# Mutations in a nanobody directed at a bacterial TetR-family transcriptional regulator

The target is a bacterial transcriptional regulator of the TetR family: MPEDSVEHAVGDGLLLLHEDFRNPVLRARGAAWGTVLARALGRPLHADEAEGVRLGCQLARVWQGALVWWAFTREGAPRVALKTALEDWLRTAGY

The starting nanobody, numbered sequentially along its chain, is: QVQLQESGGGLVQAGGSLRLSCAASGNPDDLRILGWYRQAPGKEREFVAAIRRGGSANYADSVKGRFTISRDNAKNTVYLQMNSLKPEDTAVYYCASLFGFYWGQGTQVTVSS

This is the structural model for those sequences.
């Protein structure tokens, strides 16, 4: 894989994310999507909806962090990296 | 790898009961939390209930008091007891591992009025 090609793809991705943060409409859409994701991730974990959303927010951060680090390392399949990170979170959180 | 196989679906009159089973096998780490989801025609999949290995469970508001999830850890089987069934409970019911990494094929539940 050409190093130029990979470096440009990572750089372009960071530029696009930067524009999302600067655009109020895109920021609002991202925040709304994040809430939906957190609710979905947390529902199986807790009967109280507010606590489920709190846990789901933690999981959403772990999810995205795992994919970012996989994108830098490219070790193994991204599905495996994600699953490992989420399982580590479950053990730490007492699940 | 995890395998999940649902059974127990069928046709039942409103007010009736059904018991669904999900036979699970595979890595125990993937089986610590198992749940039931359902999808009615034309609707998004929705959470029904989940149960931890230790037996604690949580439910969607729409099924609380009518559905009971349980598990037999020796048989690696999860059950969904569905009582006081309503036509709006009609859906394909899926057994799933936490976060949706593994899903069963689904079992149809049809509640007639």
């Amino acid at each position: 894989m050409p190093e130029d090609s990979v470096e440009h793809a990572v750089g372009d991705g960071l530029l696009l994310l930067h524009e999302d943060f600067r655009n109020p409409v895109l920021r609002a859409r991202g925040a709304a999507w994040g809430t939906v994701l957190a609710r979905a991730l947390g529902r199986p974990l807790h009967a109280d909806e507010a606590e489920g959303v709190r846990l789901g927010c933690q999981l959403a951060r772990v999810w995205q962090g795992a994919l970012v680090w996989w994108a830098f390392t490219r070790e193994g399949a991204p599905r495996v990296a994600l699953k490992t990170a989420l399982e580590d979170w479950l053990r730490t959180a007492g699940y | 790898q995890v395998q999940l196989q649902e059974s127990g679906g069928g046709l039942v009159q409103a007010g009736g009961s059904l018991r669904l089973s999900c036979a699970a096998s595979g890595n125990p780490d993937d089986l610590r939390i198992l749940g039931w989801y359902r999808q009615a025609p034309g609707k998004e999949r929705e959470f029904v209930a989940a149960i931890r290995r230790g037996g604690s469970a949580n439910y969607a508001d729409s099924v609380k008091g009518r559905f009971t999830i349980s598990r037999d850890n020796a048989k690696n089987t999860v059950y969904l007891q569905m009582n006081s069934l309503k036509p709006e409970d009609t859906a394909v019911y899926y057994c799933a591992s936490l976060f949706g990494f593994y899903w069963g094929q689904g079992t149809q539940v049809t509640v007639s009025s």

All structures and effects on binding described here come from computation rather than experiment.

## p.Leu98Asn

The mutation p.Leu98Asn replaces a leucine in the binder's CDR3 that rests against target Pro44, Leu45 and Leu90. The mutant has a higher predicted affinity than the starting design and becomes the parent, the design on which further mutations are made.

Asn98 stays against target Leu90 and forms a hydrogen bond to Glu87, while binder Phe99 takes over the contacts with Pro44 and Leu45. A small polar side chain may suit this border between hydrophobic and charged surfaces.

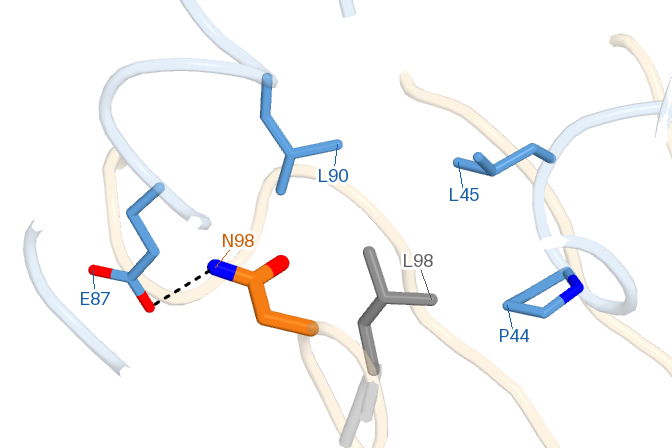
The p.Leu98Asn site, with the old side chain in gray, the new one in orange, and target Pro44, Leu45, Glu87 and Leu90 in blue. These views use one predicted model apiece and draw its polar contacts as dashes; only those that persist from model to model count as bonds in the text.

## p.Arg52Gln

In CDR2, p.Arg52Gln removes an arginine that hydrogen-bonds to the target backbone at Pro44 and Leu45 and lies against Leu45 and Tyr95. Taken on its own, the mutation appears binding-neutral in the model, and the parent is retained.

Gln52 preserves the bond to Leu45 and the contact with Tyr95, which suggests that the positive charge is dispensable.

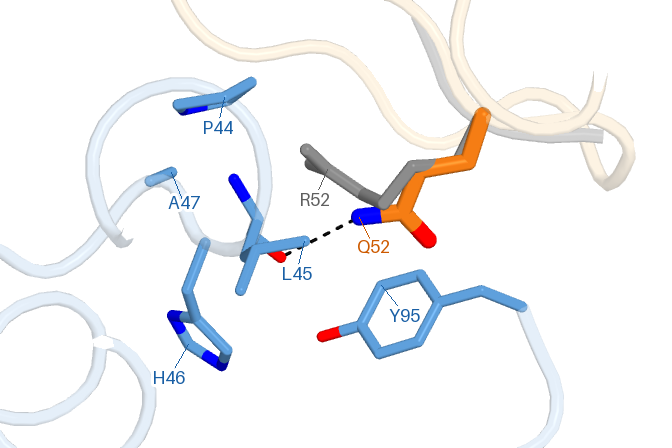
The p.Arg52Gln site beside target Pro44, Leu45 and Tyr95.

## p.Arg52Ile

With p.Arg52Ile, the same backbone-bonding arginine gives way to a branched hydrocarbon. Essentially no effect on binding is predicted, so the parent stands.

Ile52 touches only target Tyr95, while binder Ile33 gains a contact with Leu45 and binder Asn58 changes its backbone partners. The hydrogen bonds from position 52 seem optional, perhaps because other residues compensate.

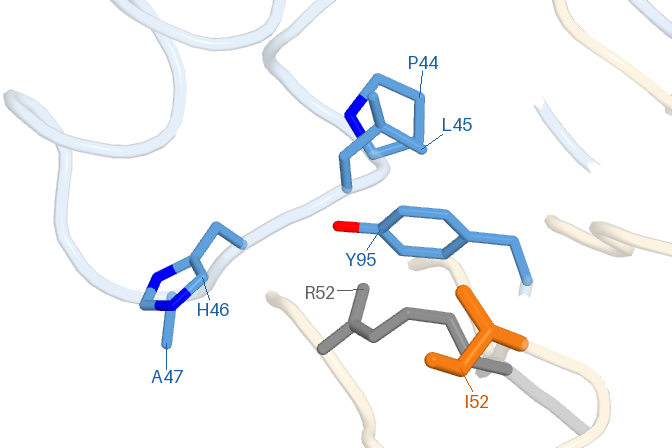
The p.Arg52Ile site with target Pro44, Leu45 and Tyr95.

## p.Ala57Tyr, p.Asn58Gly and p.Phe99Leu

This mutant combines p.Ala57Tyr and p.Asn58Gly in CDR2 with p.Phe99Leu in CDR3. Ala57 only grazes target Ala47, whereas Asn58 bonds to the target backbone at Arg43 and contacts His46 and Ala47. Phe99 spans a hydrophobic target patch of Leu41, Pro44, Leu45, Leu59, Leu86 and Leu90. Introducing these mutations lowers the computed affinity, and none is kept.

Neither Tyr57 nor Gly58 engages the target consistently, Leu99 reaches only Pro44 and Leu45, and binder Asn98 loses its bond to Glu87. The lost contacts at position 58 are a plausible cause, although the effects cannot be separated here.

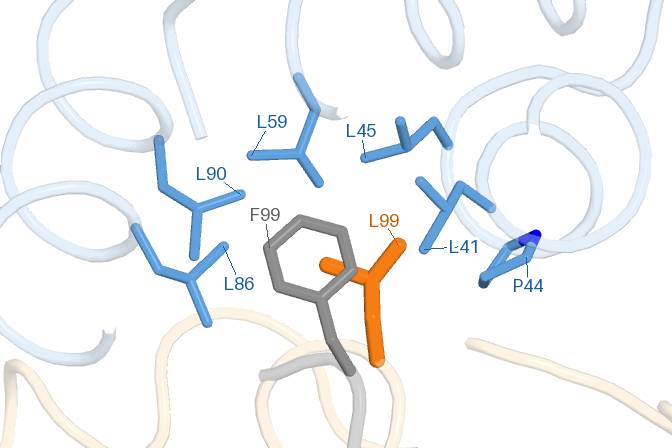
The p.Phe99Leu site among target Leu41, Pro44, Leu45, Leu59, Leu86 and Leu90.

## p.Ala50Ile and p.Asn58Arg

Both p.Ala50Ile and p.Asn58Arg enlarge CDR2 side chains. Ala50 sits against target Pro44, and Asn58 engages target Arg43, His46 and Ala47. If these mutations were made, binding would be expected to suffer severely, so the parent is unchanged.

The mutant cannot be placed reliably on the target, leaving no contacts to interpret. Crowding near Pro44 and the adjoining target loop is possible, but neither mutation can be singled out.

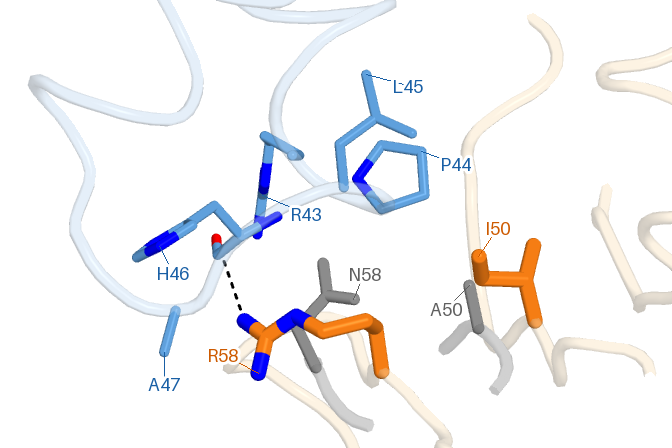
The p.Ala50Ile and p.Asn58Arg sites along target Arg43 to Ala47.

## p.Arg52Gln and p.Phe99Leu

Here p.Arg52Gln is paired with p.Phe99Leu. In the parent, Arg52 engages target Pro44, Leu45 and Tyr95, and Phe99 covers the leucine-rich patch. Predicted affinity is higher than the parent's, and both mutations are carried forward.

Gln52 contacts target Tyr95, as binder Ile33 now does, and Leu99 rests on target Pro44 and Leu45. Binder Asn58 shifts its bonding from the backbone of Arg43 to that of Pro44 and Ala47. The bond from binder Asn98 to Glu87 disappears, so it seems inessential. Since p.Arg52Gln alone is neutral, the gain probably involves Leu99, by itself or through the pairing. The smaller side chain may let the surrounding loops settle better.

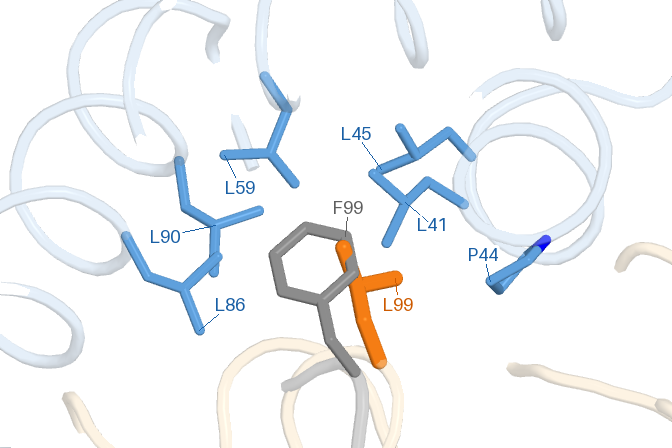
The p.Phe99Leu site facing target Pro44, Leu45 and the nearby leucines.

## p.Asn58Pro

The CDR2 mutation p.Asn58Pro replaces an asparagine that now bonds to the target backbone at Pro44 and Ala47 and touches His46 and Ala47. By itself, it appears neutral for predicted binding and is not adopted.

Pro58 lies against target Pro44, His46 and Ala47. New hydrogen bonds, from binder Gln52 to the Pro44 backbone and from the backbone of binder Tyr59 to target Arg43, may offset those lost.

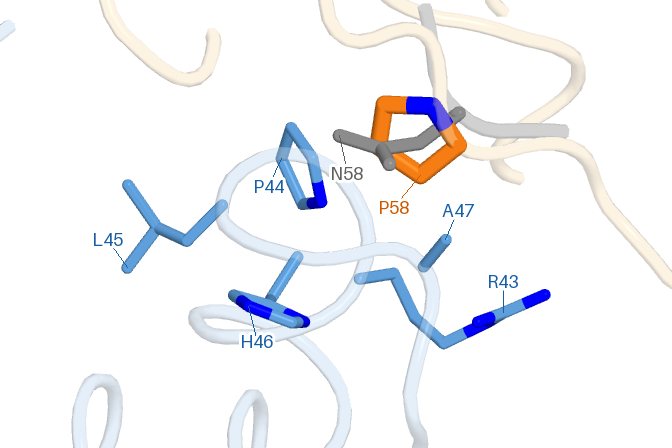
The p.Asn58Pro site next to target Pro44, His46 and Ala47.

## p.Leu99Tyr

In CDR3, p.Leu99Tyr puts a phenolic ring where leucine meets target Pro44 and Leu45. The computed effect on binding is strongly unfavorable, and Leu99 stays.

Tyr99 extends to target Leu41, Leu59 and Leu86 and bonds to the Leu41 backbone, while binder Ile33 leaves Tyr95 and binder Asn98 leaves Leu90. Because earlier parents accommodate phenylalanine here, the hydroxyl is the likely liability: burying it among leucines may cost more than a hydrogen bond returns.

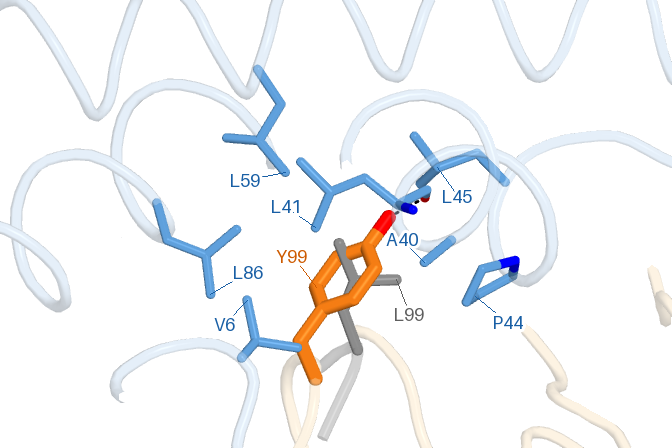
The p.Leu99Tyr site with target Leu41, Pro44, Leu45, Leu59 and Leu86.

## p.Phe101Asn

The mutation p.Phe101Asn removes a CDR3 ring that lies along a target helix at Arg79, Leu82, Lys83 and Leu86. The Phe101 backbone also bonds to Arg79. Introducing asparagine lowers the binder's predicted affinity, and the mutant is set aside.

Asn101 contacts target Lys83 and Leu86 and bonds to the Lys83 backbone, but no longer reaches Arg79 or Leu82. The salt bridge from binder Asp30 to Lys83 is also lost. This helix face probably needs a broad nonpolar partner.

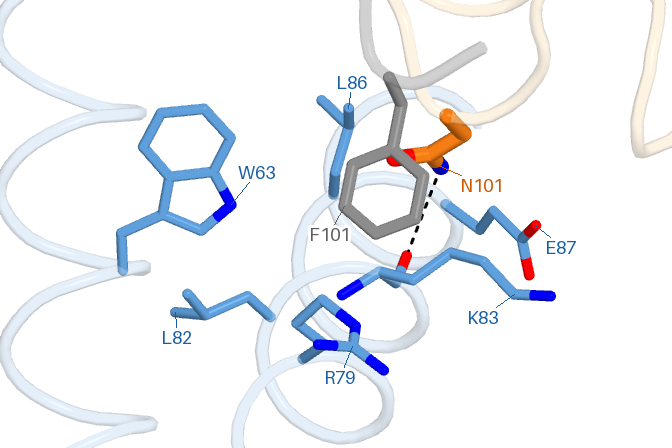
The p.Phe101Asn site against target Arg79, Leu82, Lys83 and Leu86.

## p.Leu31Phe, p.Gly54Ser and p.Phe101Trp

This mutant carries p.Leu31Phe in CDR1, p.Gly54Ser in CDR2 and p.Phe101Trp in CDR3. Of the old residues, only Phe101 holds a stable contact, along the target helix from Arg79 to Leu86. If these mutations were made, the model suggests, binding would probably improve, and the mutant becomes the parent.

Trp101 covers the same helix residues and adds target Trp63, though without the backbone bond to Arg79. Binder Tyr102 regains a contact with Lys83. Phe31 and Ser54 make no lasting contact, so the larger ring is a plausible contributor, but it is not tested alone.

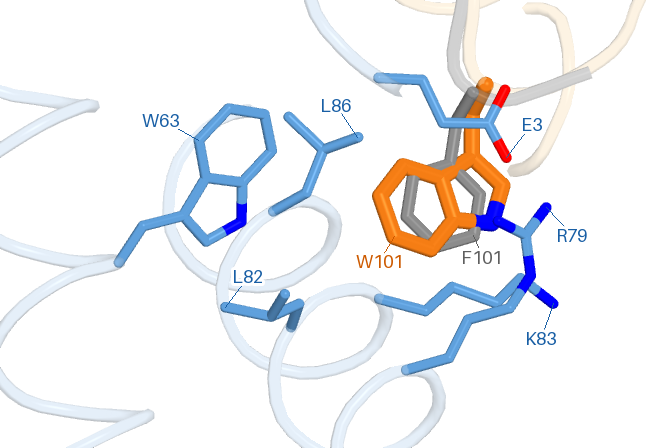
The p.Phe101Trp site with target Trp63, Arg79, Leu82, Lys83 and Leu86.

## p.Asn58Tyr

With p.Asn58Tyr, an aromatic ring replaces the CDR2 amide that bonds to the target backbone at Pro44 and Ala47. The mutant's modelled affinity is lower than the parent's, so Asn58 remains.

Tyr58 leans on target Leu45, His46 and Ala47 without those bonds. Proline also lacks them yet is tolerated, so the penalty may reflect tyrosine's bulk or the absence of compensating bonds nearby.

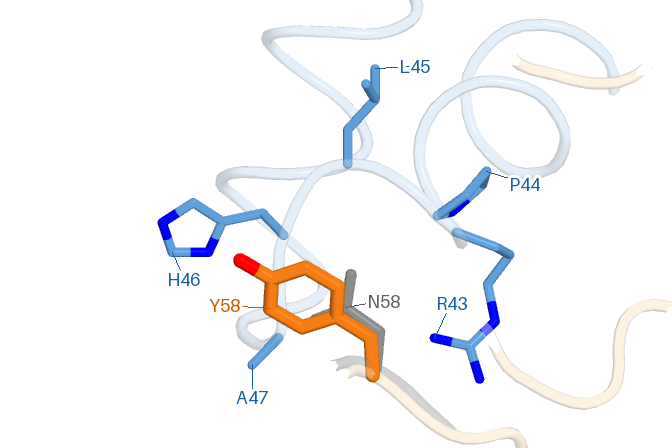
The p.Asn58Tyr site beside target Leu45, His46 and Ala47.

## p.Gln52Asn, p.Asn98Gly and p.Trp101Glu

The mutations p.Gln52Asn, p.Asn98Gly and p.Trp101Glu all shrink interface side chains. Gln52 bonds to the backbone of target Leu45 and touches Tyr95, Asn98 meets target Leu90, and Trp101 covers target Trp63 and the neighboring helix. Taken together, they appear to disfavor binding strongly in the model and are discarded.

Asn52 scarcely reaches Tyr95, and Gly98 has no consistent partner. Glu101 touches only target Lys83 and brings its negative charge near target Glu87. Lost packing and charge repulsion probably both contribute.

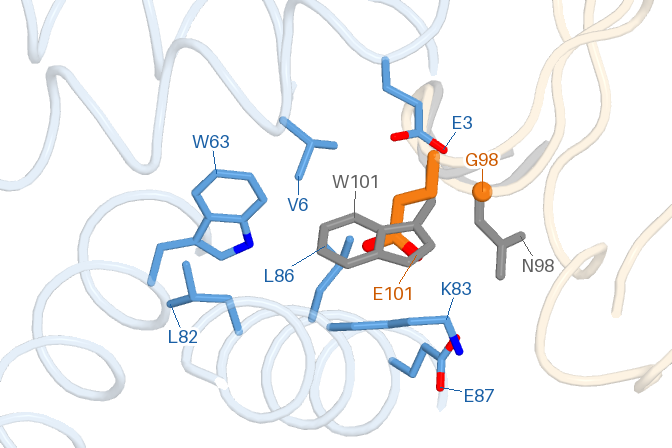
The p.Trp101Glu and p.Asn98Gly sites with target Trp63, Lys83, Leu86 and Glu87.

## p.Asp30Tyr, p.Asn98Thr and p.Tyr102Asp

Here p.Asp30Tyr in CDR1 accompanies p.Asn98Thr and p.Tyr102Asp in CDR3. Asp30 forms a salt bridge with target Lys83 while lying near the like-charged Glu87. Asn98 touches target Leu90, and Tyr102 rests on Lys83. The combination is predicted to be highly unfavorable, and the parent is kept.

Tyr30 contacts Lys83 and Glu87, Thr98 bonds to Glu87 and touches Lys83 and Leu86, and Asp102 supplies a replacement salt bridge to Lys83. These reasonable-looking contacts do not explain the large loss.

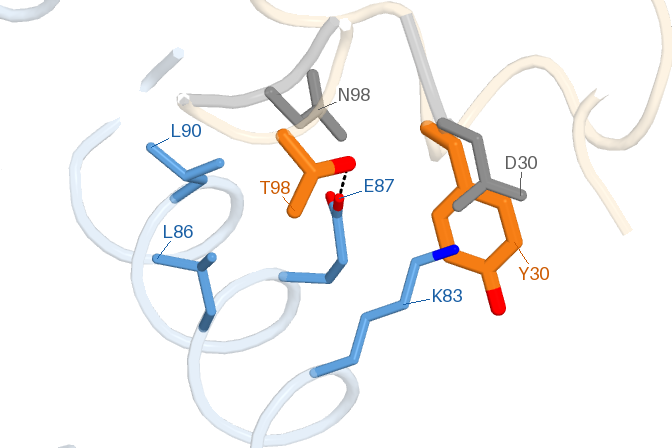
The p.Asn98Thr and p.Asp30Tyr sites near target Lys83, Leu86, Glu87 and Leu90.

## p.Leu99Arg and p.Trp101Gln

The pair p.Leu99Arg and p.Trp101Gln makes CDR3 more polar. Leu99 ordinarily contacts target Pro44 and Leu45, and Trp101 covers target Trp63 and the helix around Leu82. Introducing both mutations sharply lowers the expected affinity, and neither is retained.

No dependable bound arrangement emerges. Placing charged and polar groups against hydrophobic surfaces is a likely cause, although this inference rests on chemistry alone.

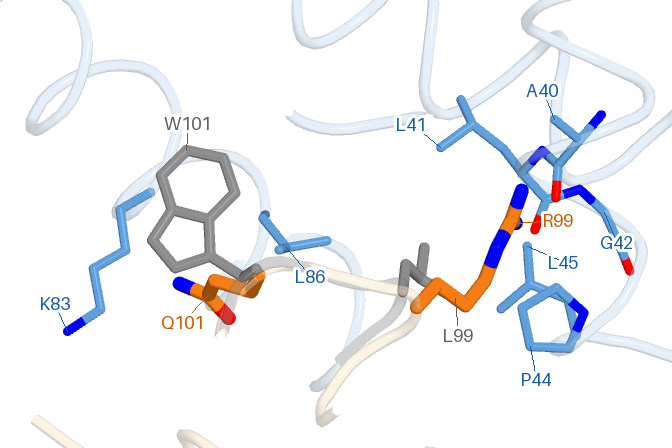
The p.Leu99Arg and p.Trp101Gln mutant laid onto the parent's pose, near target Leu41, Pro44, Leu45, Lys83 and Leu86.

## p.Leu99Tyr in the Trp101 parent

The mutation p.Leu99Tyr again replaces the leucine on target Pro44 and Leu45, now with binder Trp101 nearby. If it were made, binding would probably be badly compromised according to the model, so the leucine is kept.

Tyr99 contacts target Leu41, Leu59 and Leu86 instead, with no hydrogen bond, and Trp101 loses target Trp63. A salt bridge gained between binder Asp29 and target Arg91 does not rescue the mutant. The hydroxyl again seems poorly suited to this patch.

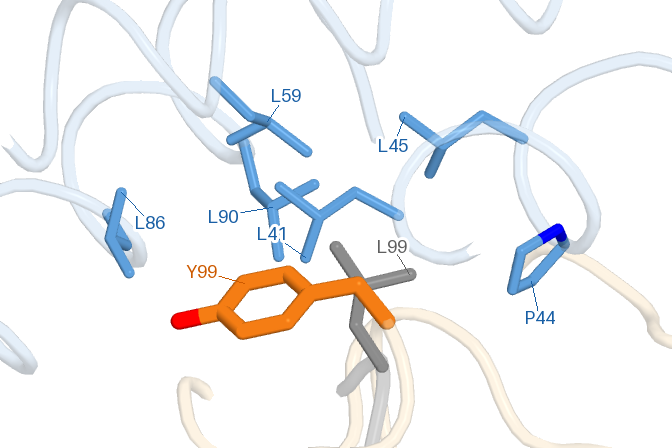
The p.Leu99Tyr site among target Leu41, Pro44, Leu45, Leu59, Leu86 and Leu90.

## p.Gln52Arg

The reversion p.Gln52Arg restores arginine where glutamine bonds to the backbone of target Leu45 and touches Tyr95. Predicted affinity is similar to that of the parent, which keeps Gln52.

Arg52 bonds to the target backbone at Pro44 and lies against Leu45 and Tyr95. Arginine, glutamine and isoleucine all maintain contact with Tyr95, which may be what this position chiefly provides.

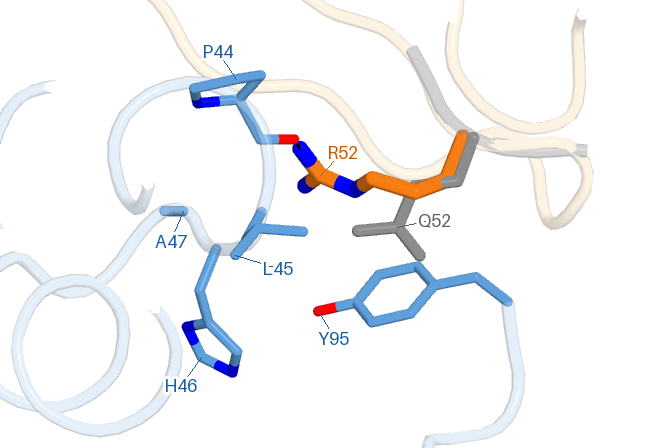
The p.Gln52Arg site with target Pro44, Leu45 and Tyr95.

## The resulting design

The best design overall is: QVQLQESGGGLVQAGGSLRLSCAASGNPDDFRILGWYRQAPGKEREFVAAIQRSGSANYADSVKGRFTISRDNAKNTVYLQMNSLKPEDTAVYYCASNLGWYWGQGTQVTVSS

It carries p.Leu31Phe, p.Arg52Gln, p.Gly54Ser, p.Leu98Asn, p.Phe99Leu and p.Phe101Trp. Its predicted binding is far better than that of the starting nanobody, although confidence in the modelled interface is only moderate.

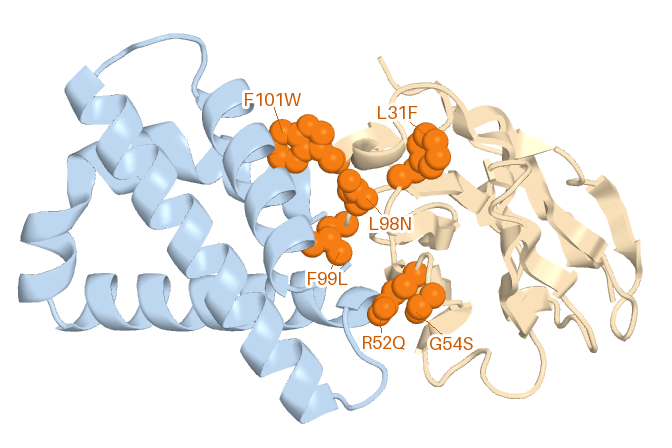
The final complex, with the target in pale blue, the binder in pale orange, and side chains that differ from the start as orange spheres.

## What the target asks of a binder

The predictions favor an interface built on hydrophobic CDR3 side chains. These are leucine at binder position 99, against target Pro44 and Leu45, and a large aromatic at 101, where tryptophan reaches both target Trp63 and the helix from Arg79 to Leu86. At binder position 98, near target Glu87 and Leu90, asparagine is preferred to leucine.

In CDR2, they favor a compact asparagine or proline at 58, beside target His46 and Ala47. Position 52 accepts varied side chains that lie against target Tyr95. Every parent also retains Ala50 against target Pro44, and Asp30 and Tyr102, which meet target Lys83 in the final design, although none of these is tested individually.

The predictions argue most clearly against tyrosine at 99, and also against tyrosine at 58 and asparagine at 101. Combined mutants cast less specific doubt on arginine at 99, glutamate or glutamine at 101, glycine at 58 or 98, and added bulk at 50. Overall, they favor matching nonpolar side chains to the target's hydrophobic surfaces over adding hydrogen bonds or salt bridges.